# Interface variants of a nanobody against a winged helix DNA-binding protein

The target is a winged helix DNA-binding protein from Halobacteria.

Target sequence: MGKIEEDASFVVRSRHRVRVLNVLSERNAIPAGIKNETGQEYSRITEALSSLEERGLVRLLVDEDTKRGRLYGVTDRGEDVYEYLRENGMM

Starting nanobody, numbered sequentially along the chain: QVQLQESGGGLVQPGGSLRLSCAASGFTFSKYIMYWVRQAPEKGLEWVSTIEGRRNEAYYKDSVKGRFTVSRDNAKNTLYLQMNSLKPEDAAQYYCAKDKGYYSSANPFSSSNIYRGQGTQVTVSS

Here is the predicted structure of the unmutated complex.
């Protein structure tokens, strides 16, 4: 199993990761924006963001000390994983 | 291997302008989020600006917003920072940066989480 397949499997093991990645593949968002779009509990969103970020699939785009909050975006690895999941009917 | 080389720094008067460049190699430049960070003497690294690879979105530290513009030329593998209306507090060593794709510290903009070049010095003097 190659690296992209391993990352894809990691994502689909949690519906929360799938939902967060799906939001961020459409647009950059702060956690409150993700909550507004998905209806997920805030704690689940922060857990999914942390695990996705640890895997290098999403990334904080701005310093947390900014007035705009913690804006996240999908990385190029994350976009490749998202495209793989879509192409293979896994999301 | 990831290589980043900054240039374009110099000495300017307050209110002046500089354009920084960053030549990138060793990775598919157009795919990656790129950053500008800076470091003043005896200070830590400070995030300045972010520009996405595939989406054409840019983000700025509040204190530089409206004065600095980040851009990229993916055909030339080059990242730019146009700095206008420079202030003494902007004086620093400026680095372009690419994240390493894994965490070794909690701060995503820390030196342990990014590749950066040697930097280019910006000095603002009256």
């Amino acid at each position: 199993m190659g690296k992209i397949e391993e990352d894809a499997s990691f994502v689909v093991r949690s519906r929360h990761r799938v939902r967060v990645l799906n939001v961020l593949s459409e647009r950059n968002a702060i956690p409150a924006g993700i909550k507004n779009e998905t209806g997920q509990e805030y704690s689940r969103i922060t857990e999914a963001l942390s695990s996705l970020e640890e895997r290098g699939l999403v990334r904080l785009l701005v310093d947390e000390d900014t007035k705009r909050g913690r804006l996240y975006g999908v990385t190029d690895r994350g976009e490749d994983v998202y495209e793989y999941l879509r192409e293979n009917g896994m999301m | 291997q990831v290589q980043l080389q900054e240039s374009g720094g110099g000495l300017v008067q307050p209110g002046g302008s500089l354009r920084l460049s960053c030549a990138a190699s060793g990775f598919t430049f157009s795919k990656y989020i790129m950053y500008w960070v800076r470091q003043a003497p005896e200070k830590g690294l400070e995030w300045v600006s972010t520009i996405e690879g595939r989406r054409n979105e840019a983000y700025y530290k509040d204190s530089v917003k409206g004065r600095f513009t980040v851009s990229r030329d993916n055909a030339k593998n080059t990242l730019y920072l146009q700095m206008n209306s420079l202030k003494p507090e902007d004086a620093a060593q400026y680095y372009c940066a690419k994240d390493k794709g894994y965490y070794s510290s909690a701060n995503p903009f820390s030196s342990s989480n990014i590749y950066r070049g040697q930097g280019t010095q910006v000095t603002v003097s009256s």

All structures here are computed, and every effect on binding is a prediction, not a measurement.

## The CDR1 and CDR2 face

With Y35N/Y59H/G101E in place, predicted binding is weaker than for the starting design. Binder Y59 in CDR2 hydrogen-bonds to target N28 and rests against target V62 and L71, whereas binder Y35 and G101 only graze the surface. The shorter histidine may be unable to do both jobs, but the mutant has no reliable bound model, and the edits cannot be judged separately.

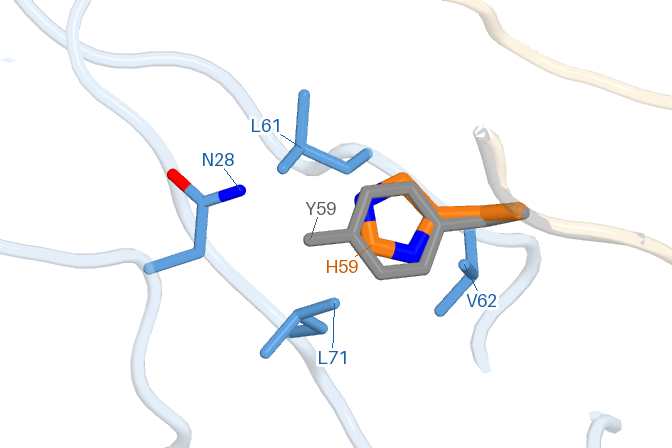
Y59H overlaid on the earlier pose near target N28, L61, V62 and L71, with the old side chain gray, the new one orange and target residues blue. Only one of the repeated predictions is pictured each time, with dashes for its possible hydrogen bonds; some don't hold up in repeat predictions, and the text doesn't count them.

The predicted effect of K31D/R54Y is unfavorable relative to the starting design. Binder K31 lies against target D76, and binder R54 against target E79. No dependable pose emerges, but removing positive charges and adding a negative one plausibly suits this acidic helix poorly.

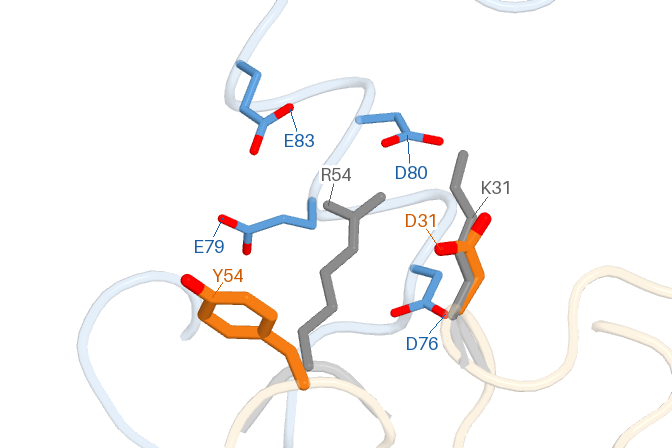
K31D and R54Y overlaid on the earlier pose, with target D76, E79, D80 and E83.

## CDR3 and the target segment from R59 to D63

There is reason to expect that Y103K/F109N binds more weakly than the starting design. Binder Y103 hydrogen-bonds to target E53 and leans on target R59, while binder F109 covers target V62 and D63. Lysine could in principle pair with the glutamate, but both aromatic surfaces are lost, and the mutant's placement is uncertain.

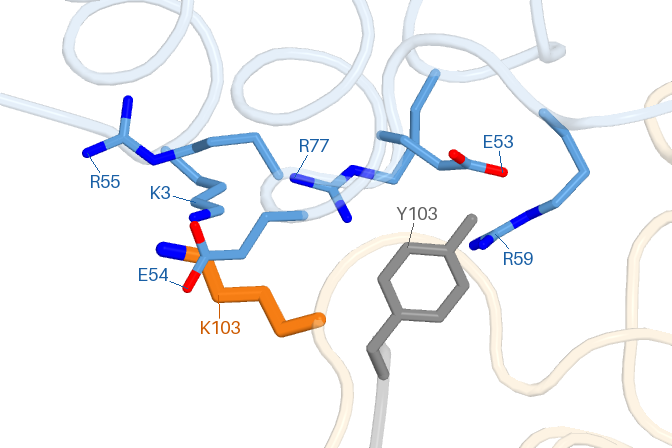
Y103K overlaid on the earlier pose, with target residues including E53, E54 and R59.

For R54Y/P108F, predicted binding is down from the starting design. The edits remove the arginine beside target E79 and the proline that sits against target L60. Phenylalanine is bulkier than proline and restrains the backbone less, so CDR3 may change shape, although there is no trustworthy pose to confirm this.

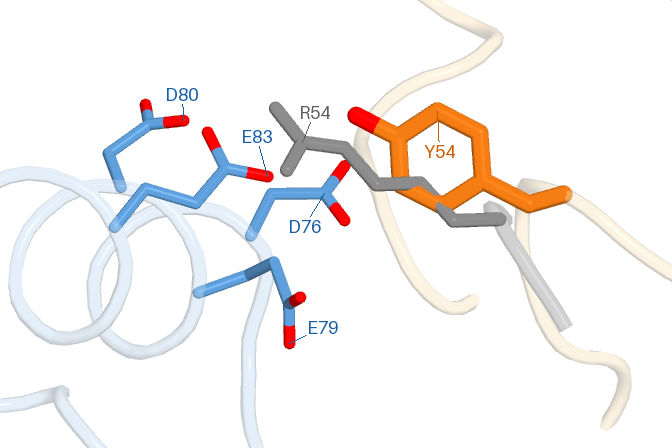
R54Y overlaid on the earlier pose, with target D76, E79, D80 and E83.

When it comes to T50F/E52S/F109L, modelled binding gets worse. In the starting design, binder T50 touches target L61 and hydrogen-bonds to its backbone, binder E52 bonds to target N28, and binder F109 meets target V62 and D63. Phenylalanine lacks threonine's hydroxyl, and the other replacements shorten their side chains. Any of these could matter, as the new contacts are unresolved.

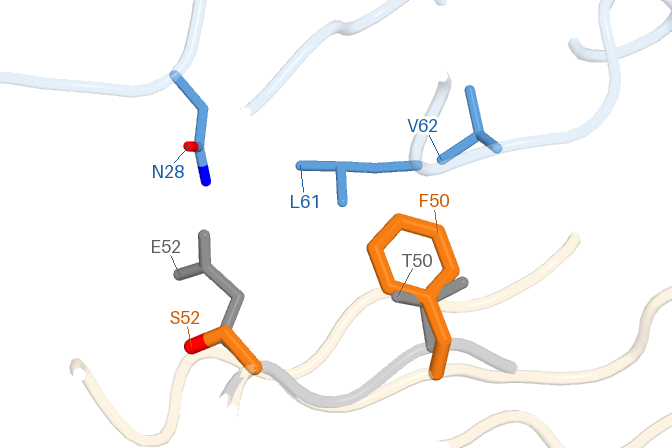
T50F and E52S overlaid on the earlier pose, with target N28, L61 and V62.

The I33E/Y103G mutant is predicted to engage the target less strongly than the starting design does. Binder I33 makes a hydrophobic contact with target L61, where a carboxylate would probably be costly to bury. Y103G also removes the ring beside target E53 and R59. The mutant cannot be placed with confidence.

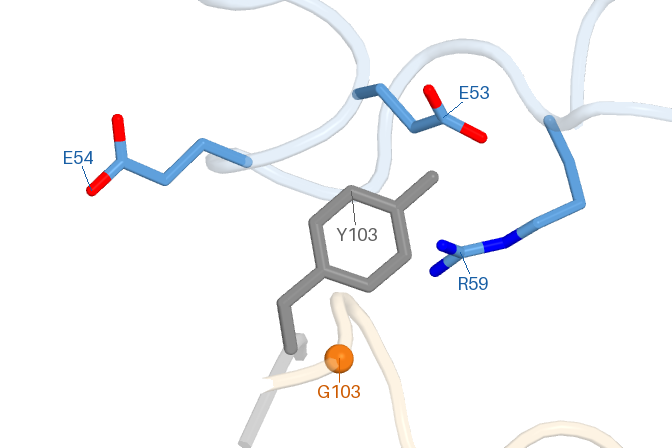
Y103G overlaid on the earlier pose, with target E53, E54 and R59.

With Y103G/F109Y in place, predicted binding is stronger than for the starting design, and this mutant becomes the best design so far. Binder G103 trades the tyrosine's contacts for main-chain hydrogen bonds to target R59 and the backbone of target E54. Neighboring S104 gains a backbone hydrogen bond to target E54 as well. Binder Y109 bonds to the backbone of target V62, in place of the phenylalanine's packing. Glycine may let the loop settle closer, though neither edit is tested alone. Its presence here suggests that I33E is the main liability in the preceding mutant.

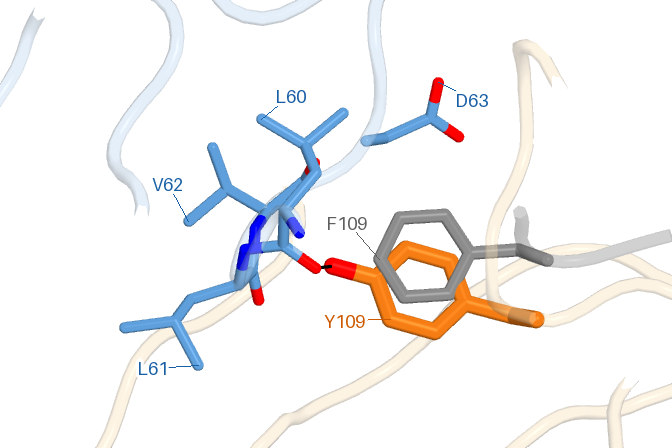
F109Y with target L60, L61, V62 and D63.

## CDR2 beside target N28 and E79

The predicted effect of R54K is strongly unfavorable relative to the best design so far. Binder R54 only brushes target E79 in that design, so its contacts do not explain so large a loss, and the lysine mutant has no reliable pose. Because the charge is retained, arginine's reach or its guanidinium group may be what matters.

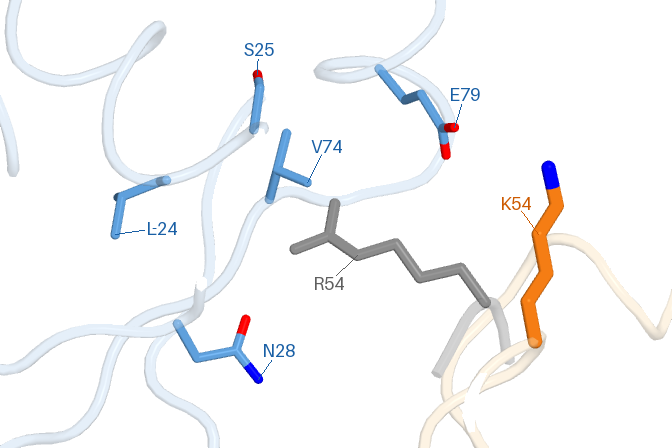
R54K overlaid on the earlier pose, with target L24, S25, N28, V74 and E79.

There is reason to expect that R54H/Y59S makes binding far weaker. Histidine replaces the arginine near target E79, and serine is probably too short to reproduce the tyrosine's hydrogen bond to target N28 or its packing against target L61, V62 and L71. The bound arrangement is uncertain, but the result agrees with the sensitivity of binder position 54.

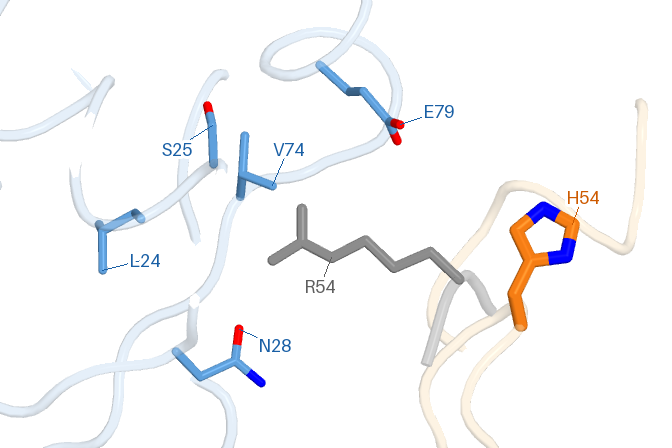
R54H overlaid on the earlier pose, with target L24, S25, N28, V74 and E79.

## The center and rim of the site around target R59 and L61

For D99N/Y102F/A106L, predicted binding is sharply down from the best design so far. Binder D99 forms a salt bridge with target R59, which neutral asparagine cannot preserve. Binder Y102 and A106 make only glancing contacts. The lost charge pair is thus a plausible cause, although without a credible pose, crowding by leucine cannot be excluded.

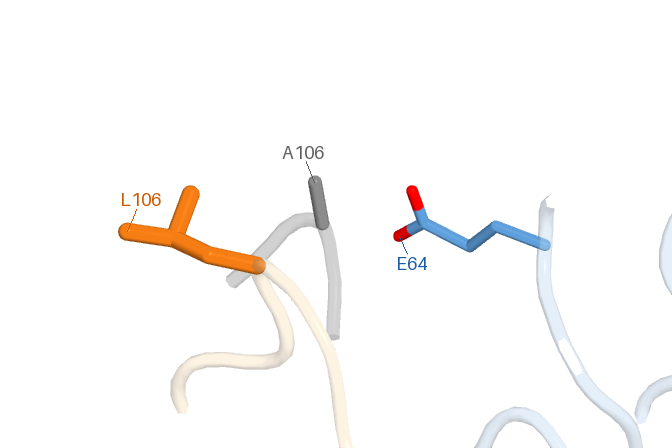
A106L with target E64.

When it comes to Y32S/A106G/Y109F, modelled binding gets better, and all three edits are carried forward. Binder Y32 skims target D76, and binder A106 skims target L60, E64 and R70; their smaller replacements make no lasting contact. The restored F109 gives up the tyrosine's hydrogen bond and again lies against target V62 and D63. Elsewhere, binder W47 gains contact with target T66 and binder Y102 with target R55, while the S104 bond to target E54 disappears. These shifts do not single out a cause.

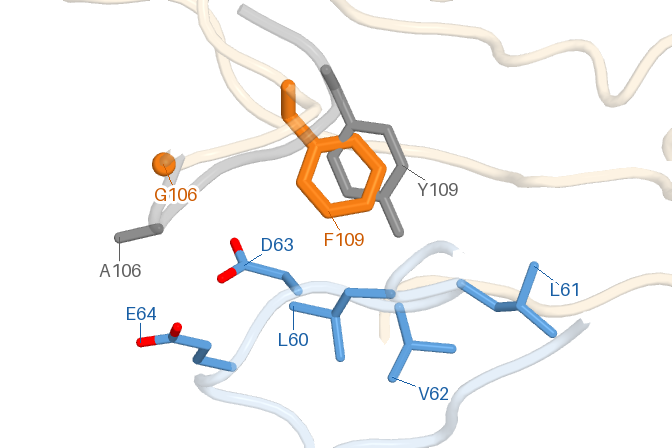
Y109F and A106G with target L60 through E64.

The E52M/G103V mutant is predicted to engage the target more strongly than the best design so far, and takes its place. Binder M52 keeps the contact with target L61 but loses the hydrogen bond to target N28, which now pairs with binder E57. Binder V103 rests against target E53, giving up the backbone bond to target E54. Binder Y35 gains packing and a hydrogen bond with target R59, while binder R55 loses contact with target R27, as does binder Y102 with target R55. Methionine may suit the neighboring leucine better than glutamate does, but either edit could supply the gain.

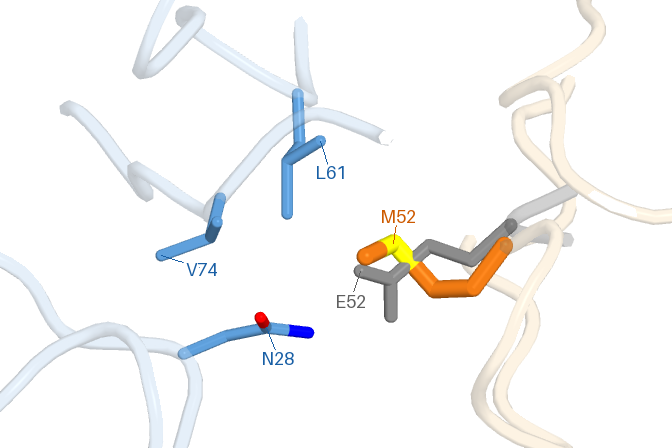
E52M with target N28, L61 and V74.

With Y35R/D99Y in place, predicted binding is far weaker than for the best design so far. Binder Y35 and D99 both hold target R59, through a hydrogen bond and a salt bridge respectively. The mutant has no convincing pose, perhaps because it removes that arginine's acidic partner and sets another positive charge nearby.

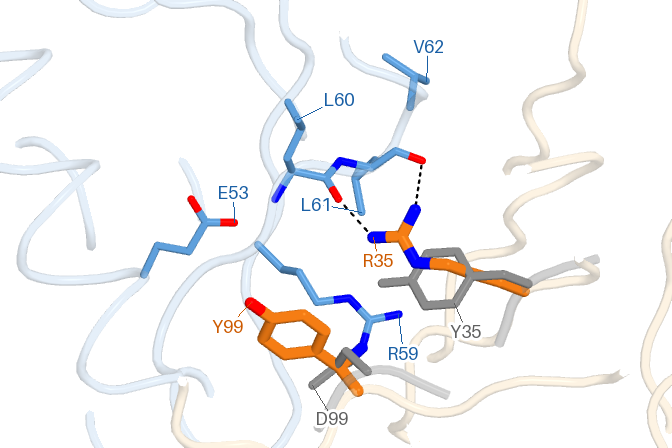
Y35R and D99Y with target E53 and R59 through V62.

The predicted effect of P108K/F109M is strongly unfavorable. Binder K108 retains contact with target L60 and forms salt bridges with target E53 and E64, and its backbone hydrogen bond goes to target E64 instead of R59. Binder M109, however, merely grazes target L60, where phenylalanine covers target L61, V62 and D63. The new charge pairs apparently cannot make up for the lost aromatic packing, the lost proline rigidity, or both.

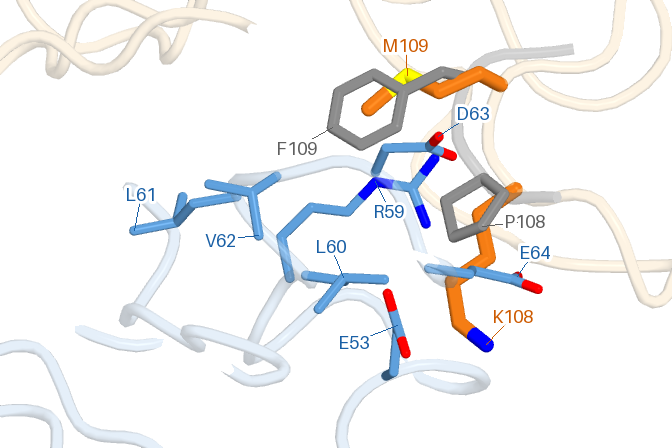
P108K and F109M with target E53 and R59 through E64.

There is reason to expect that R54Y/Y59W/D99E makes binding much weaker. In the best design so far, binder R54 forms salt bridges with target D76, D80 and E83; tyrosine offers only packing against target D76 and E79. Binder W59 covers target L61, V62 and L71 but no longer hydrogen-bonds to target N28. Binder E99 keeps the bridge to target R59 while bringing its charge close to target D76. Binder R55 also loses its bridge to target E79, and binder Y35 its packing against target R59. Added contacts from binder I33 to target T75 and binder R55 to target R27 seem insufficient compensation.

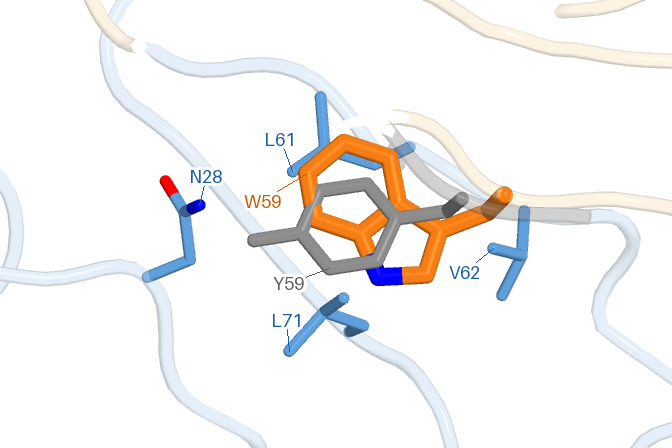
Y59W with target N28, L61, V62 and L71.

For I114Q, predicted binding is up, and the edit joins the best design so far. Both isoleucine and glutamine at this CDR3 position make only marginal contact with target R59. The gain belongs to this edit alone, but the contacts do not account for it.

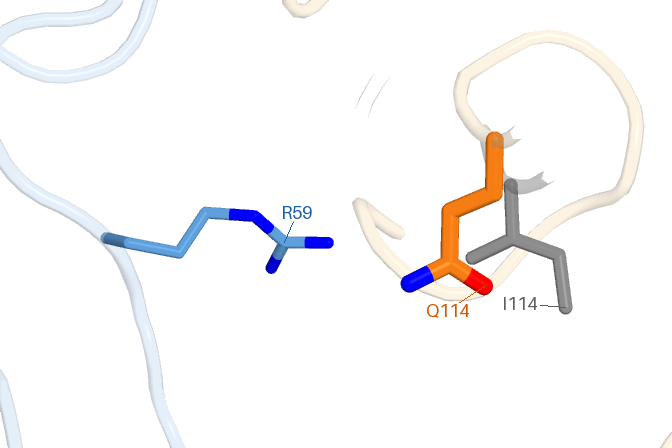
I114Q with target R59.

## The CDR2 tip against target L24 to N28

When it comes to R55G/F109V, modelled binding gets worse, and neither edit is kept. In the best design so far, binder R55 hydrogen-bonds to target N28 and the backbone of target L24 and S25, lies against target R27 and bridges to target E79. Binder F109 covers target L61 through D63. Neither replacement holds a stable contact, and the nanobody shifts: binder P108 reaches target V62, but binder R54 loses its contacts with target D76, E79 and D80. One or both of the removed side chains probably help fix the binder's orientation.

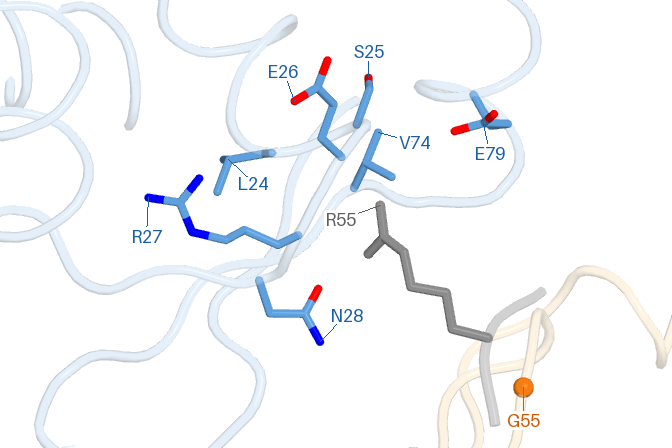
Binder R55G with target L24 through N28, V74 and E79.

## The whole interface

The best design overall carries Y32S/E52M/Y103V/A106G/I114Q relative to the start. It is predicted to bind far better than the starting design, and its interface is modelled with confidence.

Final sequence: QVQLQESGGGLVQPGGSLRLSCAASGFTFSKSIMYWVRQAPEKGLEWVSTIMGRRNEAYYKDSVKGRFTVSRDNAKNTLYLQMNSLKPEDAAQYYCAKDKGYVSSGNPFSSSNQYRGQGTQVTVSS

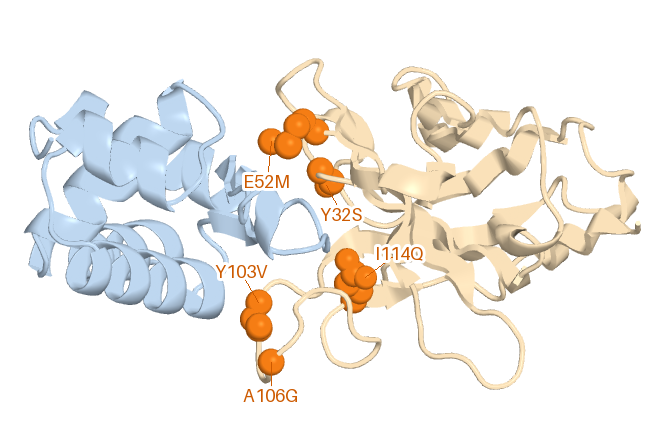
The final complex, with the target pale blue, the binder pale orange and side chains that differ from the start as orange spheres.

The predictions favor a binder that covers target L60 through D63 with largely nonpolar side chains, here I33, W47, T50, M52, P108 and F109, with T50 adding a hydrogen bond to the target backbone. Binder position 109 appears to need an aromatic ring, since phenylalanine and tyrosine both occur in improved designs and the other residues tried occur only in poorer ones.

Around this patch, the predictions favor specific polar partners. Arginines at binder positions 54 and 55 meet the target's acidic helix and its backbone at L24 and S25. Binder Y59 and E57 hydrogen-bond to target N28, and binder D99 and Y35 hold target R59. Small residues fit at binder positions 32 and 106, valine or glycine fits at 103, and glutamine is preferred to isoleucine at 114.

The predictions argue against replacing binder R54, even with lysine. They also disfavor placing acids beside target L61 or D76, removing the charge partner of target R59, and giving up binder R55, Y59 or P108. Apart from R54K and I114Q, these preferences are inferred from edits made in combination.